The target is a relaxase, or possibly one domain of it, with this sequence: MKKNEKFDRVRYVRNLEKFANSASSALKREDYDEKLFQERMLKNAQNFNKTPAVVLNSSYTKELENFVNACLDFKFSKNELLTKANNLDKLKKQQSYKKDKHKNKFKEENYD

The site is a mostly helical surface with adjoining loops. All the structures and binding effects here come from computation rather than measurement.

The starting design is an 85-residue minibinder: SEELRQRLIAMAKKKLREIMKEYGLDPEGVKITVDVIPVTGETIWVVARVVGPGYKITLVAKYHVDTGEVDYKHRLDPNPGEENQ

This is the structural model for those sequences.
């Protein structure tokens, strides 16, 4: 595989995080509407057409993929999705804490 | 791969036309749009849409990369452009 795989991984994770942040904001709106949410998620997912998917290995990035898939699945309620978003935030904090103990270098740049 | 992408597009169009027939809707003369979204290493999401007189259908196909299995879900909505309200 090419040496650009690390760059592709960073872009892919960044796109997943942008999607997840937009989804979390939409879920928290007072005027939340399931149909409009689903349409927004499908529209936002088109941004992944520009970025190759890459295998992800950490607990946080795997749960990030899981959350993005759940937002596109149409079978989860608002509260179920918010619970998944909260678990994702917990894993992100745990990952950042571990990285700080190691070197504080690449993990801070995490590219989102 | 481009070959897989084209297969998934054809698959989604065929499935959407089948769904249209199940609802008693005419699958001919309609424009079906398809987006192939390789979101994760495990899945590819294929979204096919059709808009017709008084209706629209969104089909979502979740393609599992490791097994080749496909899970389909769809939603039939009224097309409120004729709702007049």

Every substitution is in the binder, and each design is compared with the parent sequence, meaning the best one so far.

Is predicted binding diminished in the I37V/T58Y design? Yes, it is. Strand 1 loses a methyl group and strand 3 gains an aromatic ring. Neither this design nor the start can be placed reliably on the target, so contacts cannot explain the drop.

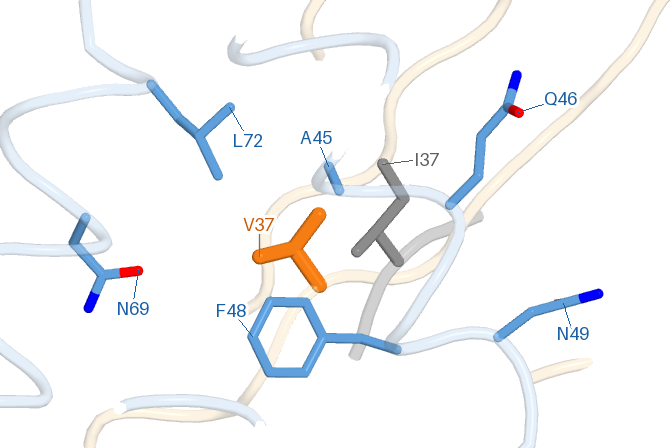
I37V near target A45, Q46 and F48, with the old side chain gray, the new one orange and target residues blue. Throughout, dashed lines are the polar contacts of just the one model drawn; some don't hold up in repeat predictions, and the text doesn't count them.

Does V39D/T40Y leave binding unchanged? No, computed binding goes down. Strand 1 trades a hydrophobic valine for an acid and a small threonine for a bulky ring, and the binder's position remains uncertain.

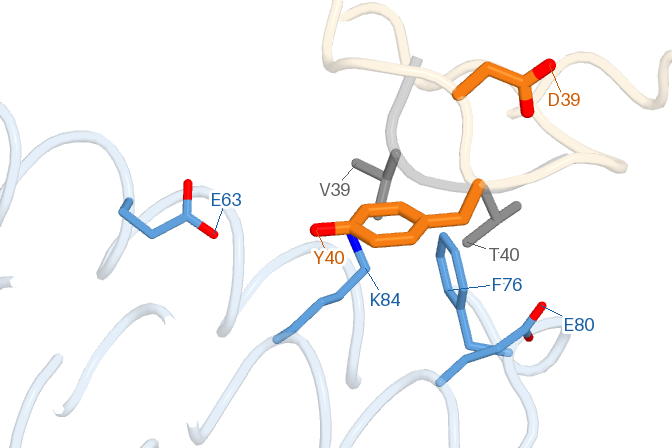
V39D/T40Y with target E63, F76, E80 and K84, the old binder overlaid on the new pose.

Does D35N/V39Y/K62R outperform the parent sequence? No, it is predicted to underperform. It removes a negative charge, enlarges a valine and exchanges one basic residue for another, again with no dependable interface to interpret.

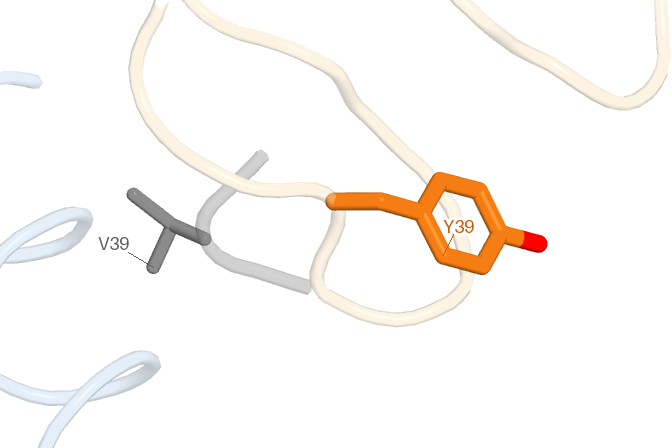
V39Y, with the old binder overlaid on the new pose and no target residue close enough to draw.

Is D35E/K73N affinity-enhancing, affinity-reducing or neutral? Strongly enhancing, by prediction, and the binder now has a well-defined position. On strand 1, E35 hydrogen-bonds to target Q46, while on strand 4, N73 rests against target F74. Glutamate's extra carbon may supply useful reach, and removing the lysine may avoid repulsion from target K75, though the two effects cannot be separated. Both substitutions enter the parent sequence.

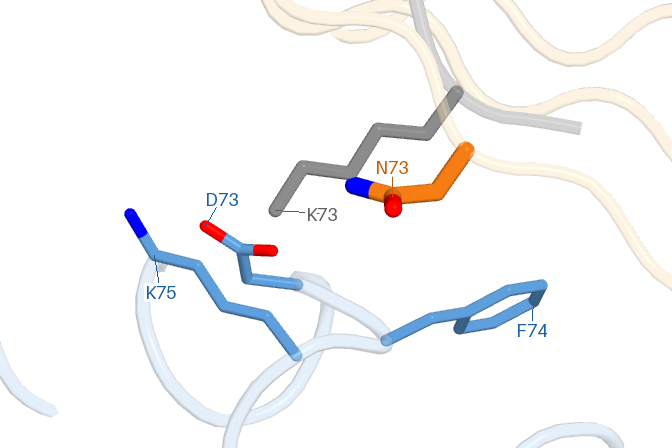
K73N beside target D73, F74 and K75.

Could P38L/W45Y/V60F give the binder a tighter hold? No, the modelled hold is far looser, and the placement becomes uncertain. In the parent sequence, P38 only grazes target F48 and N49, but W45 on strand 2 hydrogen-bonds to target N69 and lies against L72 and D73. On strand 3, V60 meets target L42 and F74. Tyrosine may cover less surface than tryptophan, and phenylalanine may crowd a space that fits valine.

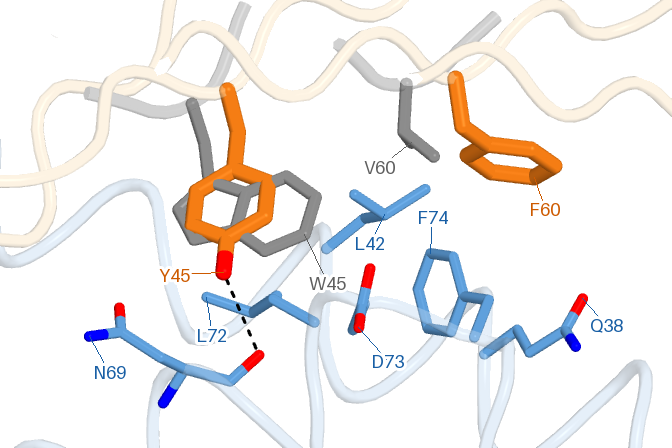
W45Y/V60F among target L42, N69, L72 and F74.

Does I37D/D77W make this a better or a worse binder? A much worse one in the prediction, with no reliable docking. Binder I37 ordinarily contacts target A45, and binder D77 forms a salt bridge with target K35. Putting charge on a hydrophobic contact and removing it from an ion pair could both be costly.

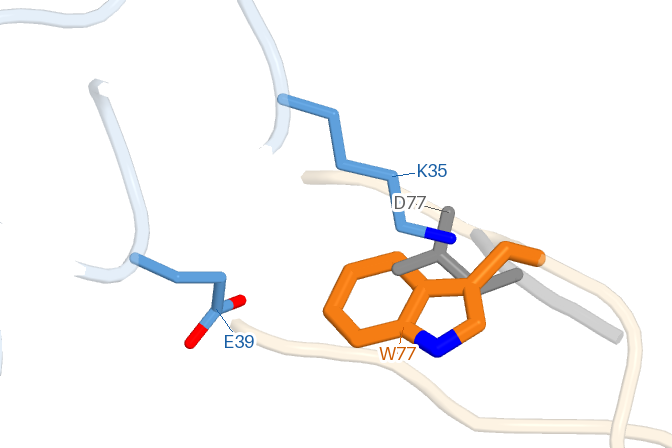
D77W near target K35 and E39, with the variant overlaid on the earlier pose.

Is binding diminished in the V39S/W45Y/P80S design? Yes, it is predicted to fall sharply, leaving no clear pose. Serine is probably a poor replacement for V39 against the target's hydrophobic F48 and L72, and tyrosine may not reproduce the W45 hydrogen bond to target N69. P80, in a binder loop, has no lasting contact to lose.

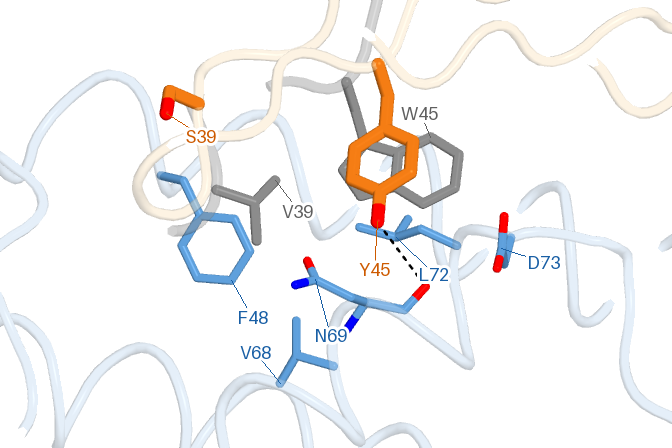
V39S/W45Y with target F48, N69 and L72.

Does R49K/D77K leave binding unchanged? No, expected binding goes far down, and the pose is no longer trustworthy. The parent sequence pairs R49 with target E39 and D77 with target K35. The first substitution keeps its charge, but the second would put two lysines together, a plausible source of repulsion.

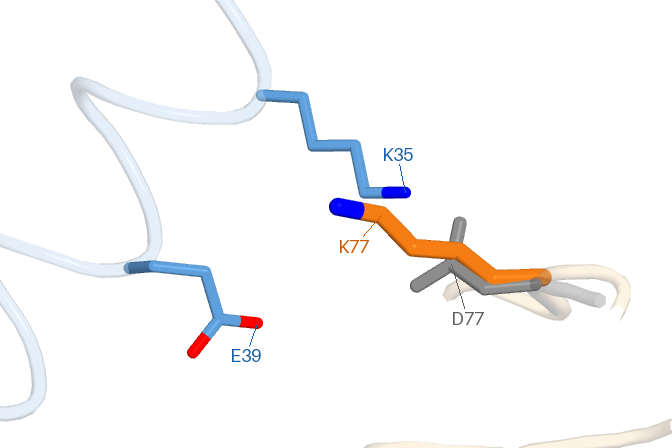
D77K near target K35 and E39, with the variant superimposed on the earlier pose.

Is it fair to say that I37L/T43N/D77S outperforms the parent sequence? No, its predicted binding falls far short. L37 keeps the contact with target A45, but N43 only brushes target N69, where threonine sits snugly, and S77 gives up the salt bridge to target K35. New contacts from binder P38 to target N49 and binder R75 to target K35 apparently do not compensate.

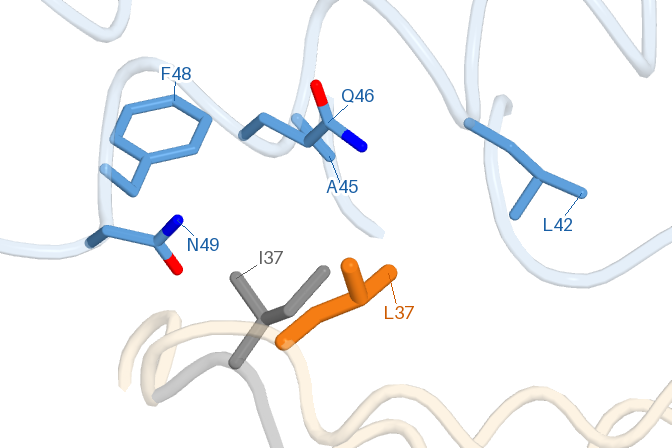
I37L among target L42, A45, Q46 and F48.

Does G41A/E42S/T43Y enhance affinity, reduce it or neither? It greatly enhances computed affinity. In the binder's loop, G41 only skims the target, whereas A41 makes a backbone hydrogen bond to target Y12. S42 loses the glutamate's salt bridge to target K62, Y43 maintains the packing against target N69, and binder T40 gains a hydrogen bond to that same asparagine. Replacing flexible glycine may steady the loop, but no single substitution can take the credit. All three join the parent sequence.

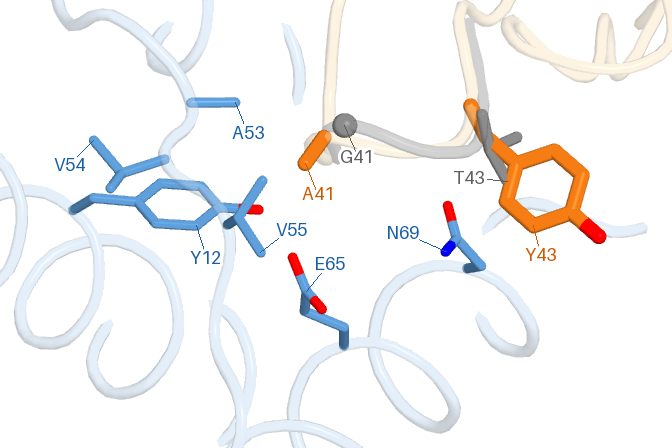
G41A/T43Y near target Y12, A53, E65 and N69.

Could V60L/D71R/N73Y tighten the hold? No, a much looser hold is predicted. L60 keeps target F74 but loses target L42, and R71 turns a salt bridge with target K75 into a meeting of positive charges. Y73 hydrogen-bonds to target Q38 instead of D73. Binder T58 and R75 also lose touch with target F74, suggesting that the larger side chains disturb the fit.

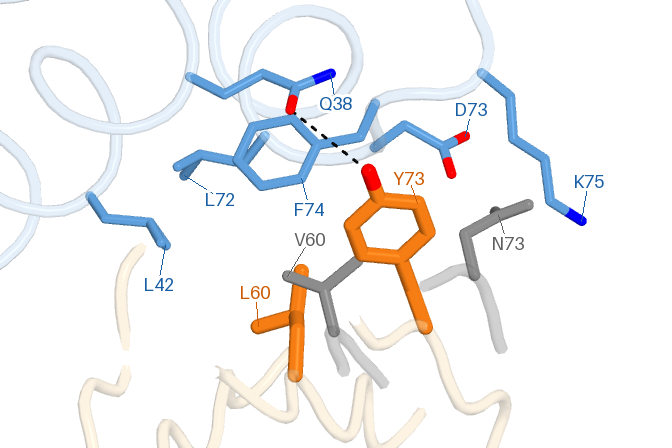
V60L/N73Y among target Q38, L42, D73 and F74.

Is the binder better or worse with W45K/R49H? Far worse, as modelled. K45 still touches target L72 and gains a salt bridge to target D73, but loses tryptophan's hydrogen bond and packing with target N69. H49 drops the salt bridge to target E39, probably because histidine is shorter and mostly uncharged.

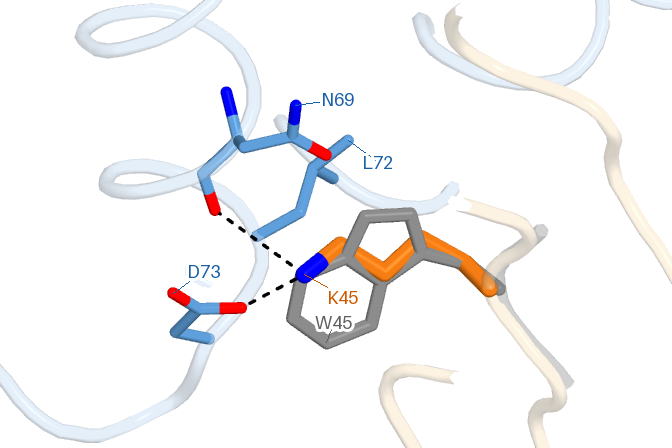
W45K beside target N69, L72 and D73.

Does N73H/R75K diminish binding? Yes, predicted binding is greatly diminished. In the current parent sequence, N73 hydrogen-bonds to target D73 and leans on F74, while H73 makes no consistent contact. Binder K75 keeps the hydrogen bond to target Q38 but loses arginine's contacts with target K35, E39 and F74. Positive charge alone seems insufficient here.

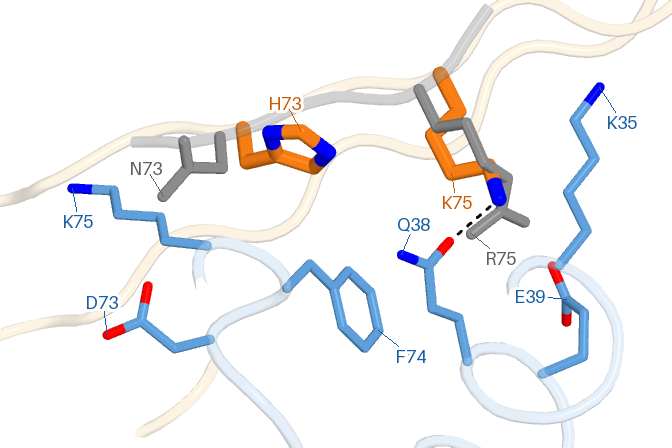
N73H/R75K with target K35, Q38, E39, D73 and F74.

Is binding unchanged by E35K/R49K? No, computed binding drops steeply. Both lysines keep the existing links, a hydrogen bond to target Q46 and a salt bridge to target E39, while the backbone bond to target Y12 shifts from binder A41 to V39. These contacts do not explain so large a loss.

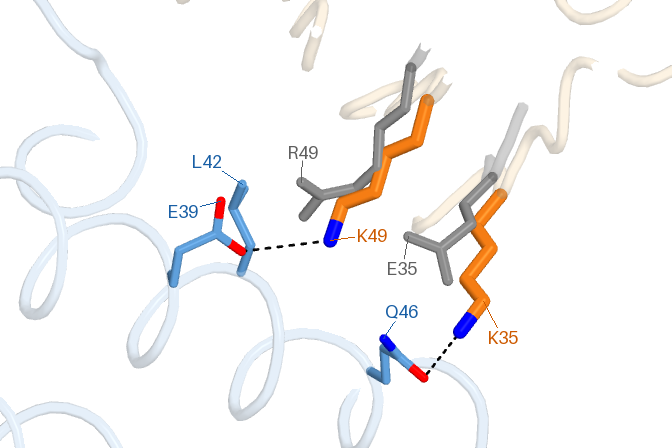
E35K/R49K near target E39, L42 and Q46.

Does N73Q/H74I outperform the parent sequence? No, it underperforms in the prediction. Q73 retains asparagine's contacts and even adds a hydrogen bond to the backbone of target F74, while I74 loses only a glancing touch. The cost may lie elsewhere, as binder T58 parts from target F74 and binder D77 no longer rests against target K35.

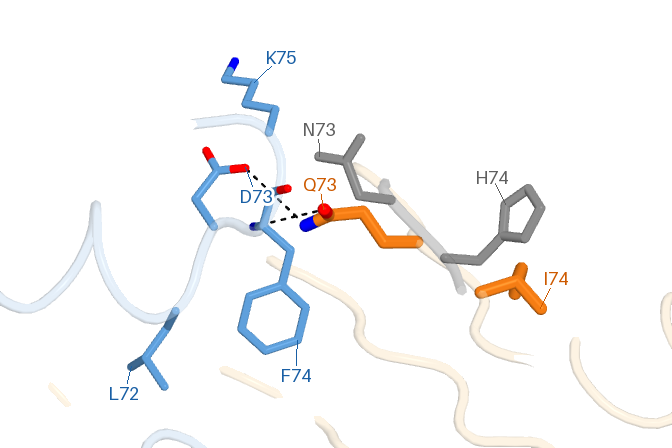
N73Q/H74I beside target L72, D73, F74 and K75.

Is E35H/T58Y enhancing, reducing or neutral for affinity? It is expected to be strongly reducing. H35 loses the hydrogen bond to target Q46, and Y58 contacts target L42 instead of F74. Binder R49 and R75 both lose their salt bridges to target E39, perhaps displaced by the new ring.

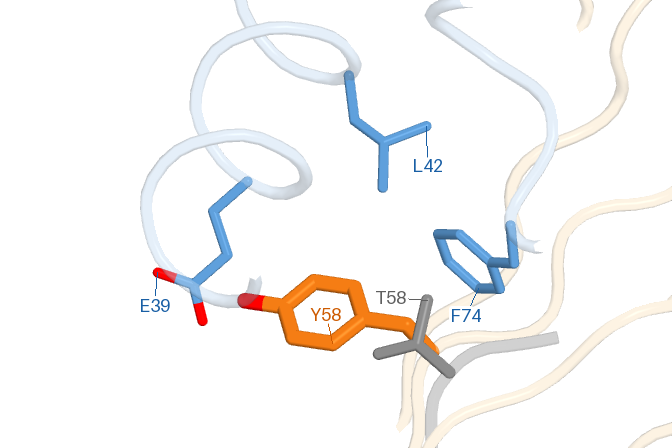
T58Y with target E39, L42 and F74.

Could V39S/R75I/N84S give a tighter hold? No, the computed hold is far looser. S39 gives up valine's packing against target F48 and L72. I75 still touches target K35, Q38 and F74, but cannot form arginine's hydrogen bond or salt bridge. Binder position 84, in a loop, makes no persistent contact either way.

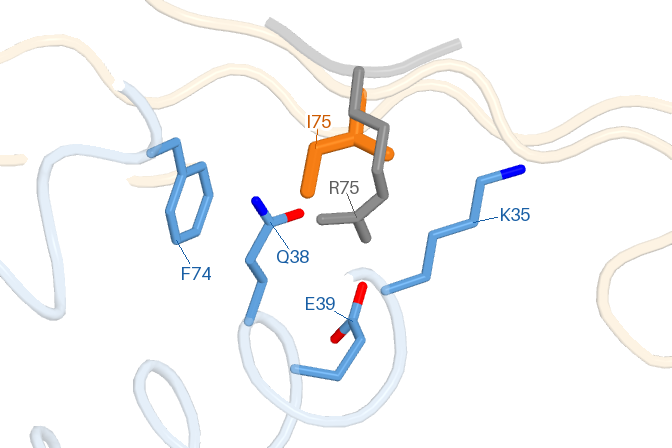
R75I among target K35, Q38, E39 and F74.

The best design overall is D35E/G41A/E42S/T43Y/K73N, predicted to bind far better than the start: SEELRQRLIAMAKKKLREIMKEYGLDPEGVKITVEVIPVTASYIWVVARVVGPGYKITLVAKYHVDTGEVDYNHRLDPNPGEENQ

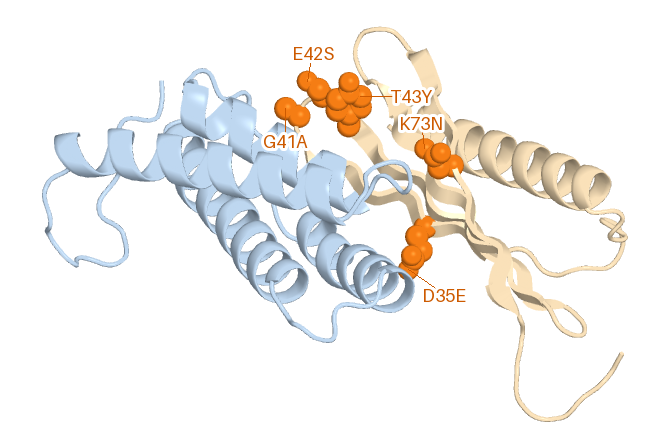
The final complex, with the target pale blue, the binder pale orange and side chains that differ from the start as orange spheres.

For this target, the predictions favor a sheet with compact hydrophobic side chains at its centre: I37 against target A45, V39 against target F48 and L72, V47 against target L42, and V60 against target L42 and F74. Beside them, binder W45 supplies both a broad surface and a hydrogen bond to target N69, which binder T40 and Y43 also contact. The loop backbone at binder A41 reaches target Y12.

Around that centre, they favor polar side chains of suitable length and charge: E35 for target Q46, a small neutral N73 for target D73 and F74, arginines at 49 and 75 for target E39, and aspartates at 71 and 77 near target K75 and K35, respectively.

They disfavor polar replacements at binder positions 37 and 39, extra bulk at 58, 60 and 73, positive charges facing the target's lysines, and replacing W45 or either arginine, even conservatively. Because every design changes several residues at once, these preferences for individual positions remain inferences.